Biochemist: How does an antibody grip a helical surface where arginines lie among exposed hydrophobic side chains? It has to accommodate charge and grease side by side.

The target is a Streptomyces phosphopantetheine-binding protein: MNTEAPRSADEIRAAVAALISPEPEDIPDHANLVLLGLTSLDLMRLSGRWRRGGIPVKFESLVADPTIEGWVRHVAAVTADS

The starting antibody Fv is: VH: QVQLQESGPGLVKPSETLSLTCTVSGFSINDDPWHWVRQAPGKGLEWLGVISVFNFTAYNTPFTSRLTISVDTSKNQFSLKLSSVTAADTAVYYCARDDYRALDHWGQGTLVTVSS VL: EIVLTQSPDFQSVTPKEKVTITCRASQSVSKNLHWYQQKPDQSPKLLIKHASTLESGIPSRFSGSGSGTDFTLTINSLEAEDAATYYCQQSYTTQVTFGQGTKLEIK

Structure prediction before any mutation:
Amino acid sequence: MNTEAPRSADEIRAAVAALISPEPEDIPDHANLVLLGLTSLDLMRLSGRWRRGGIPVKFESLVADPTIEGWVRHVAAVTADS
Amino acid sequence: QVQLQESGPGLVKPSETLSLTCTVSGFSINDDPWHWVRQAPGKGLEWLGVISVFNFTAYNTPFTSRLTISVDTSKNQFSLKLSSVTAADTAVYYCARDDYRALDHWGQGTLVTVSS
Amino acid sequence: EIVLTQSPDFQSVTPKEKVTITCRASQSVSKNLHWYQQKPDQSPKLLIKHASTLESGIPSRFSGSGSGTDFTLTINSLEAEDAATYYCQQSYTTQVTFGQGTKLEIK
């Protein structure tokens, strides 16, 4: 499970679970991750790690649609354009 | 490798402002939150605050009126200013990197003594 | 403020013994509890993150367990180099706090 450069829903879910501590399987794809406990500082933590891992995510995009499903689409978009 | 180095005056007079800089090498300061932590001689660790790019900051509550943490991305540095110091502010000051809410890299620390 | 209380404050230990240090949080911190080792005149070093994950480069004799309010750091076979002060730290909230420390010395 690659949480430093995640590309799949399962990988993104694992990265989120490491921060807010539910089991990965307990995070639905449509759930609002901020309501589940992600802070704005956590979004910065995720974006920083993923950028270092070679995925040029945009902090603003993570904030705009804070769901597993939305982040899968964003990661796919930024890796296809690179 | 990520390296952090604290710098600044080791002696500060009471009522003046303590000013420290942490220089980060090996990583861009833009990618992580960064913390200041201090330790008075013979005492435990005390968290002071955190900053990230876009100037998001949070301070330990007792320090909110005296503490400013700032970032200079052009120099890959972040800084601490603590105003109106007393002898109680004598401590070793550490900077540290935040990775996934844990502090995985620390500077070597710098002792600041508050004395007349 | 989330208060972390460590037990014991101090322990004199014999090499090769199993050592257990506890950290109790005043309210649940889920698994956002981390352990640090600090040797005299050195910076703290991260040992265990997120209650039970061993940091890279840390010997496997160190382990962590717990969730919620009760956490344990274990050193399965103490070595002389493990004489240090150990701190727990929570990051469940933005207001980070540390435990008061547990000092281990060699008998």

Structural biologist: All structures and binding effects here are computed, and none is measured. Numbering is sequential along each chain. Antibody residues are called heavy or light.

Biochemist: What does light N32Q do? Asn32 hydrogen-bonds to the backbone of target Leu19.

Structural biologist: It is predicted to be neutral, so the baseline stands. The longer amide reaches the backbone of target Ala18 instead, apparently an even trade.

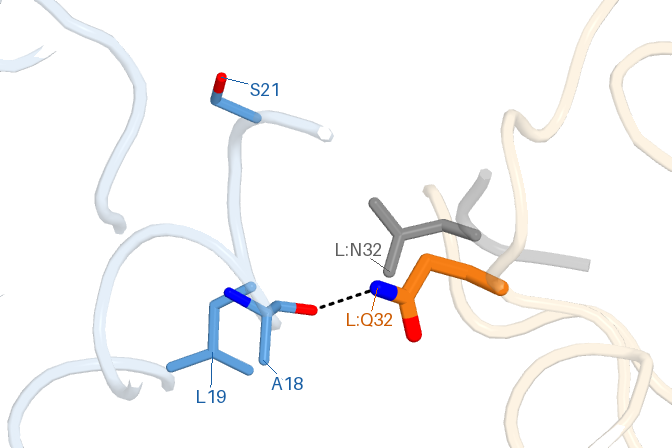
Light N32Q near target Ala18, Leu19 and Ser21, with the old side chain gray, the new orange and the target's residues blue. Only one of the repeated predictions is pictured each time, with dashes for its possible hydrogen bonds; only those that persist from model to model count as bonds in the text.

Biochemist: And heavy V53L, where valine has no steady contact?

Structural biologist: That variant ranks higher and becomes the baseline. Leucine rests against target Met44, so its extra length probably brings a hydrophobic partner within reach.

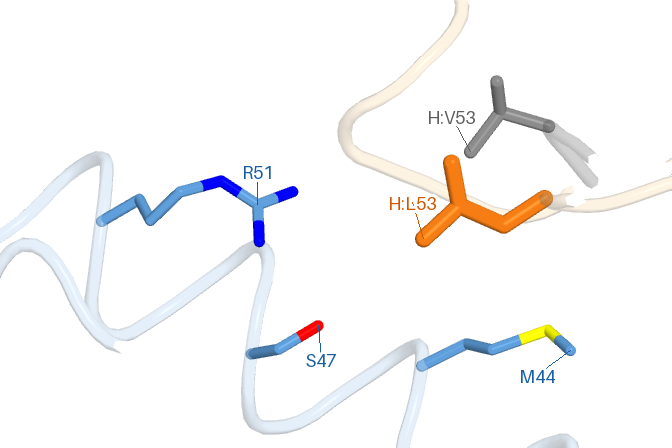
Heavy V53L near target Met44, Ser47 and Arg51.

Biochemist: Heavy Arg101 forms a salt bridge with target Asp42, hydrogen-bonds to the Leu19 backbone, and lies against Leu19 and the like-charged Arg45. What about R101V?

Structural biologist: It ranks far lower, with no reliable binding geometry. Valine can supply neither polar interaction, which likely outweighs any relief from repulsion.

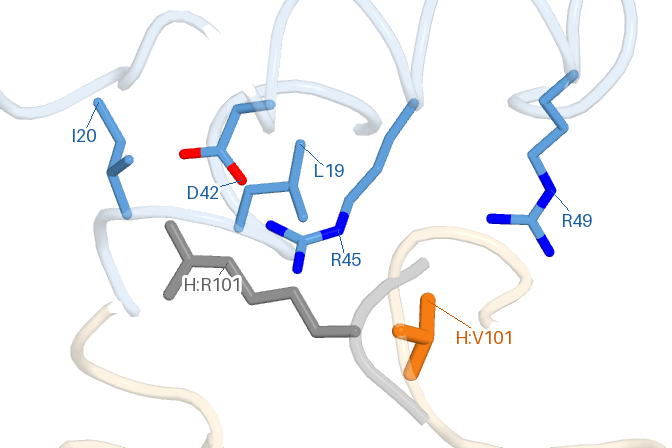
Heavy R101V laid onto the earlier pose, near target Leu19, Asp42 and Arg45.

Biochemist: Heavy Phe54 touches target Phe59. How does F54L fare?

Structural biologist: It ranks level with the baseline and is not kept. Leucine still meets Phe59, suggesting that this contact needs no second aromatic ring.

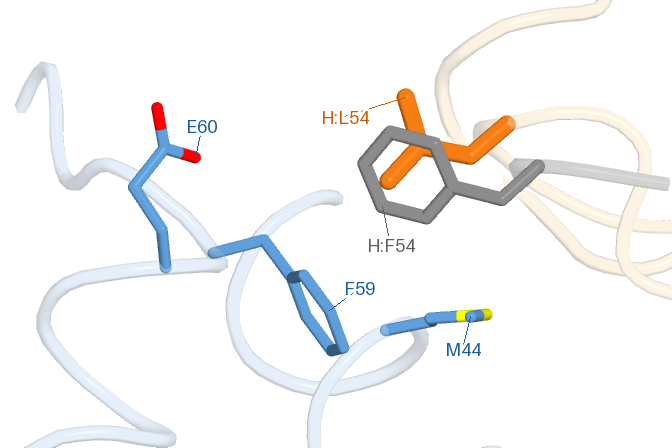
Heavy F54L near target Met44, Phe59 and Glu60.

Biochemist: Take heavy F27W/Y100W/R101I. Phe27 touches target Arg52, and Arg101 pairs with target Asp42. Tyr100 lies against target Ala15, Ala18, Leu19, Leu46 and Arg49, hydrogen-bonding to the Ala15 backbone.

Structural biologist: This variant is predicted to bind far more weakly, and its placement is uncertain. Losing heavy Arg101 could suffice, so the tryptophans cannot be judged.

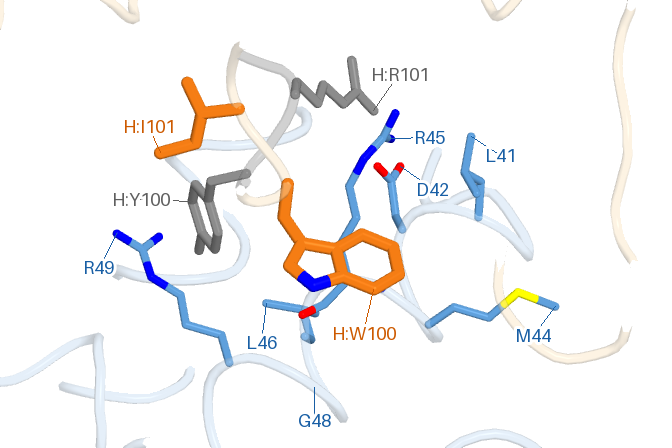
Heavy Y100W/R101I laid onto the earlier pose, near target Asp42, Arg45 and Arg49.

Biochemist: What of heavy S52A/F56Y/D98E? Ser52 grazes target Leu41 and Met44, Phe56 sits against both, and Asp98 pairs with target Arg45.

Structural biologist: Together they are predicted to be deleterious. Those contacts survive, though heavy Pro33 loses touch with target Leu41. Disturbed packing is plausible, but no single mutation can be blamed.

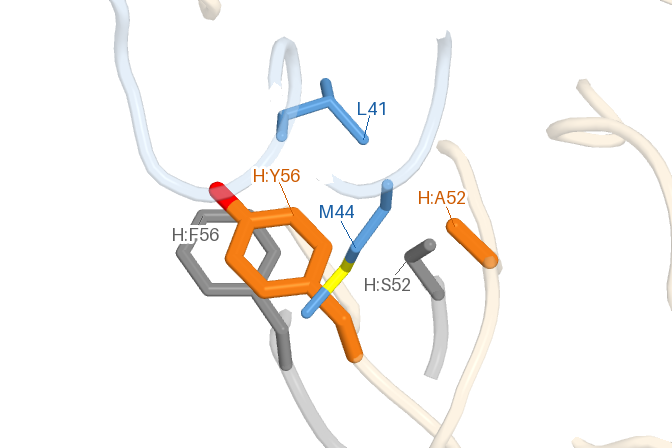
Heavy S52A/F56Y near target Leu41 and Met44.

Biochemist: And heavy D31E/Y100N? In this baseline Asp31 pairs with target Arg51, while Tyr100 covers its broad patch.

Structural biologist: The ranking hardly moves, and the baseline stays. Heavy Glu31 keeps the salt bridge, and heavy Asn100 touches just target Leu19 and Arg49. The tyrosine may contribute less than its footprint suggests.

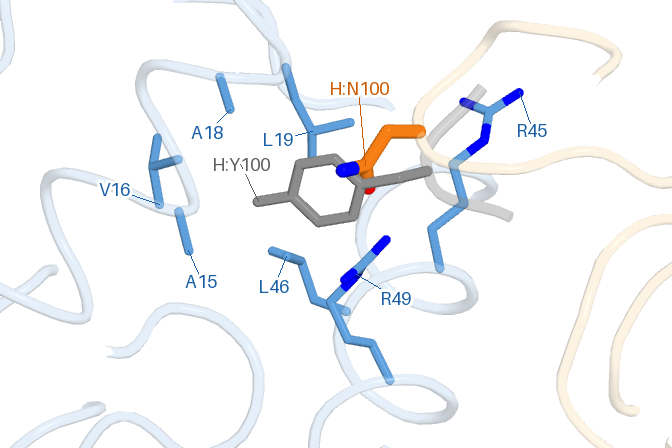
Heavy Y100N near target Ala15, Leu19 and Arg49.

Biochemist: Heavy Pro33 nestles against target Leu41 and Arg45. What happens with P33F?

Structural biologist: Predicted binding is much weaker, and no dependable pose emerges. The phenyl ring is probably too bulky for that space.

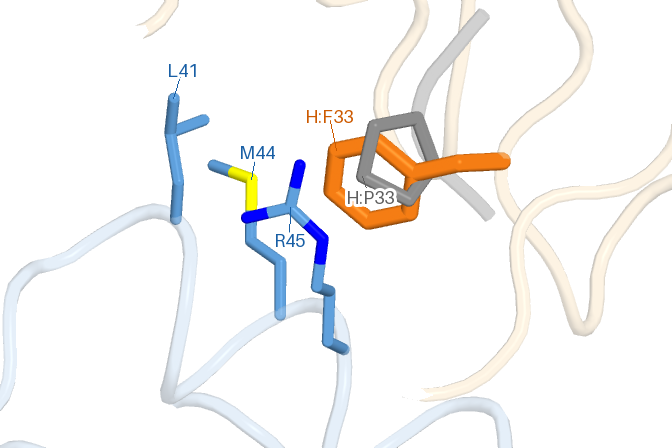
Heavy P33F near target Leu41, Met44 and Arg45.

Biochemist: How about heavy L53M/F54E, at residues touching target Met44 and Phe59, respectively?

Structural biologist: The pair is predicted to be neutral and is left behind. Heavy Met53 holds target Met44, while heavy Glu54 finds no steady partner. The Phe59 contact seems dispensable, unless methionine or new contacts elsewhere compensate.

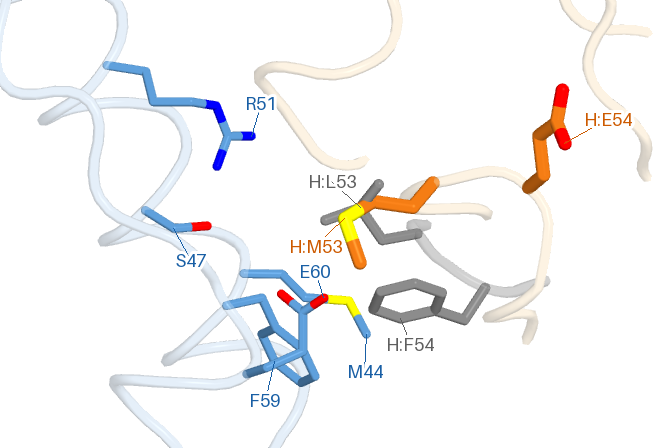
Heavy L53M/F54E near target Met44, Phe59 and Glu60.

Biochemist: What if heavy R101N puts an amide in place of the partner of target Asp42?

Structural biologist: It ranks far below the baseline and cannot be placed with confidence. Asparagine is polar, but short and uncharged, so presumably it cannot replace the salt bridge.

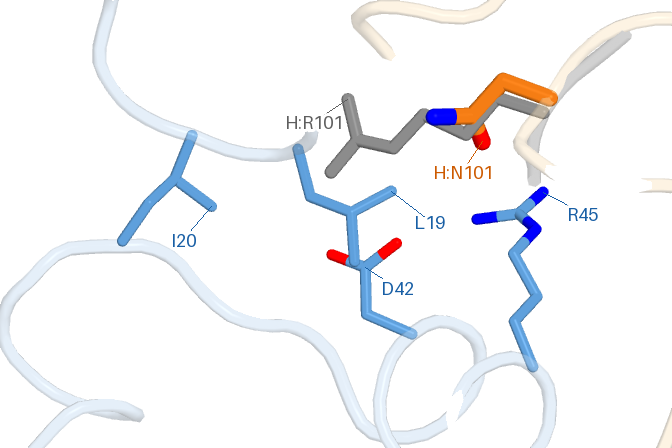
Heavy R101N laid onto the earlier pose, near target Leu19, Asp42 and Arg45.

Biochemist: Heavy Y100E swaps the ring spanning target Ala15, Leu19 and Arg49 for an acid. What follows?

Structural biologist: It is predicted to bind more tightly and is carried forward. Glutamate forms a salt bridge with target Arg49, which apparently more than repays the lost packing and hydrogen bond.

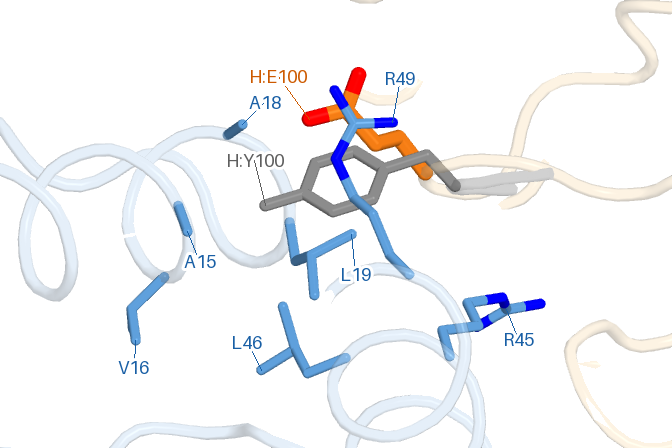
Heavy Y100E near target Ala15, Leu19 and Arg49.

Biochemist: And heavy R97Y/R101K? Arg97 sits near the like-charged target Arg52, and Arg101 still pairs with target Asp42.

Structural biologist: The combination is predicted to be strongly deleterious, leaving no trustworthy pose. Lysine keeps the charge but may lack arginine's reach and hydrogen-bonding geometry. The tyrosine could also be responsible.

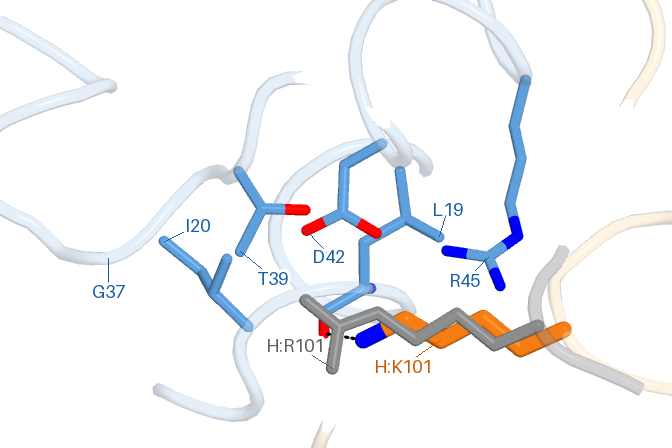
Heavy R101K near target Leu19, Asp42 and Arg45.

Biochemist: Consider heavy D31L/D99R/E100D. Asp31 pairs with target Arg51, Asp99 with target Arg49 and Arg52, and Glu100 with target Arg49.

Structural biologist: That variant ranks lower. It adopts a different pose, where heavy Leu31 only brushes target Thr39 and the other two lack steady contacts. Removing acids and adding a cation opposite arginines probably spoils the charge match.

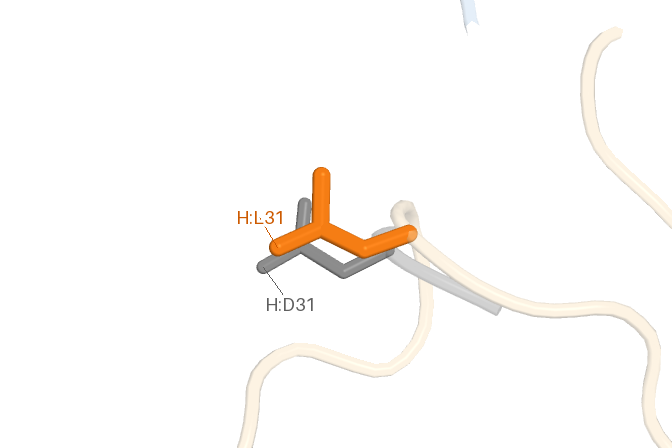
Heavy D31L, with the old binder laid onto the new pose and no target residue close enough to draw.

Biochemist: What about heavy L53M/E100L? Leu53 touches target Met44, and Glu100 has its bridge to target Arg49.

Structural biologist: It ranks higher, and both mutations join the baseline. Heavy Met53 retains target Met44, heavy Leu100 lies against target Leu19 and Arg49, and light His50 now meets target Ala18. Hydrophobic packing may outweigh the lost bridge, though neither mutation is isolated.

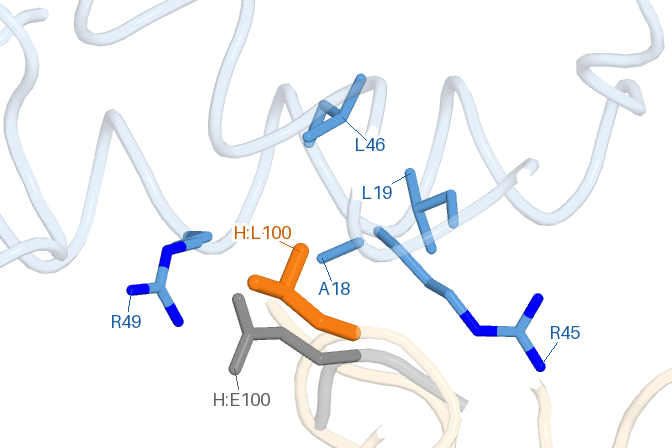
Heavy E100L near target Ala18, Leu19 and Arg49.

Biochemist: And heavy P33V with light N32Q/V96S? Heavy Pro33 touches target Leu41 and Arg45, light Asn32 bonds to the target Leu19 backbone, and light Val96 has no steady contact.

Structural biologist: The set is predicted to be beneficial and is kept. Heavy Val33 preserves proline's contacts, light Ser96 remains unengaged, and heavy Asp31 and Asp32 lose some packing. Light Gln32 hydrogen-bonds to target Ser21 and the Ala18 and Leu19 backbones. That network may help, but N32Q alone is neutral in the starting design, so context probably matters.

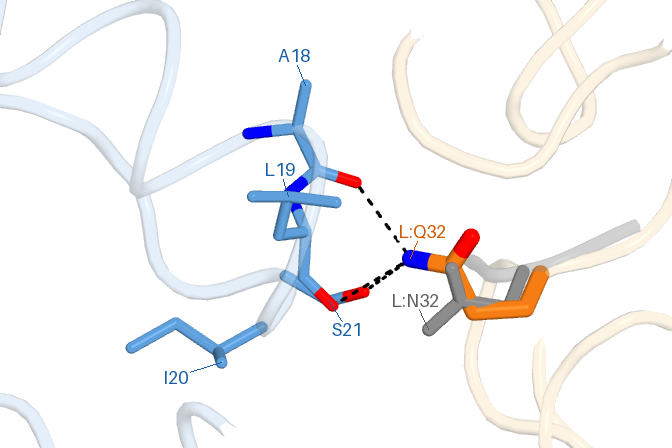
Light N32Q near target Ala18, Leu19 and Ser21.

Biochemist: Which design ranks highest overall?

Structural biologist: That last one, with heavy P33V/V53M/Y100L and light N32Q/V96S. It ranks far above the start, and its predicted interface is confident.

Its sequence is: VH: QVQLQESGPGLVKPSETLSLTCTVSGFSINDDVWHWVRQAPGKGLEWLGVISMFNFTAYNTPFTSRLTISVDTSKNQFSLKLSSVTAADTAVYYCARDDLRALDHWGQGTLVTVSS VL: EIVLTQSPDFQSVTPKEKVTITCRASQSVSKQLHWYQQKPDQSPKLLIKHASTLESGIPSRFSGSGSGTDFTLTINSLEAEDAATYYCQQSYTTQSTFGQGTKLEIK

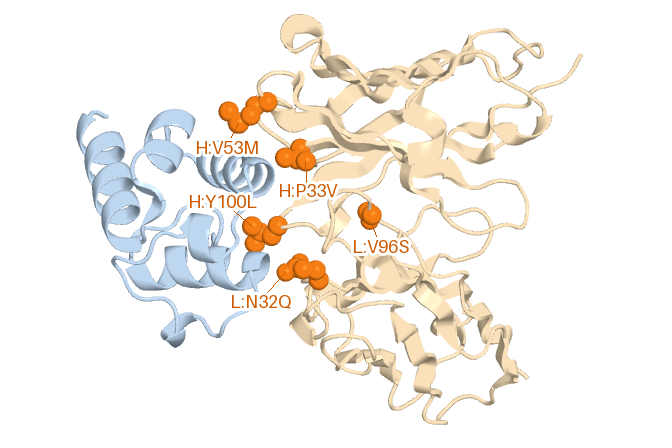
The final complex, with the target pale blue, the binder pale orange and side chains that differ from the start as orange spheres.

Biochemist: So what does this target want from a binder?

Structural biologist: The predictions favor arginine at heavy 101, facing target Asp42, and acids at heavy 31, 32, 98 and 99, facing the target's arginines. They also favor a compact residue at heavy 33 by target Leu41, with heavy Phe56 retained nearby, and leucine or methionine at heavy 53 to reach target Met44. Heavy 100 does better with glutamate than tyrosine, and better again with leucine alongside heavy Met53. An amide at light 32 suits the target's exposed backbone, while heavy 54 is tolerant. The changes to avoid, by these predictions, are replacing heavy Arg101, putting a bulky ring at heavy 33, and making the acidic patch more positive.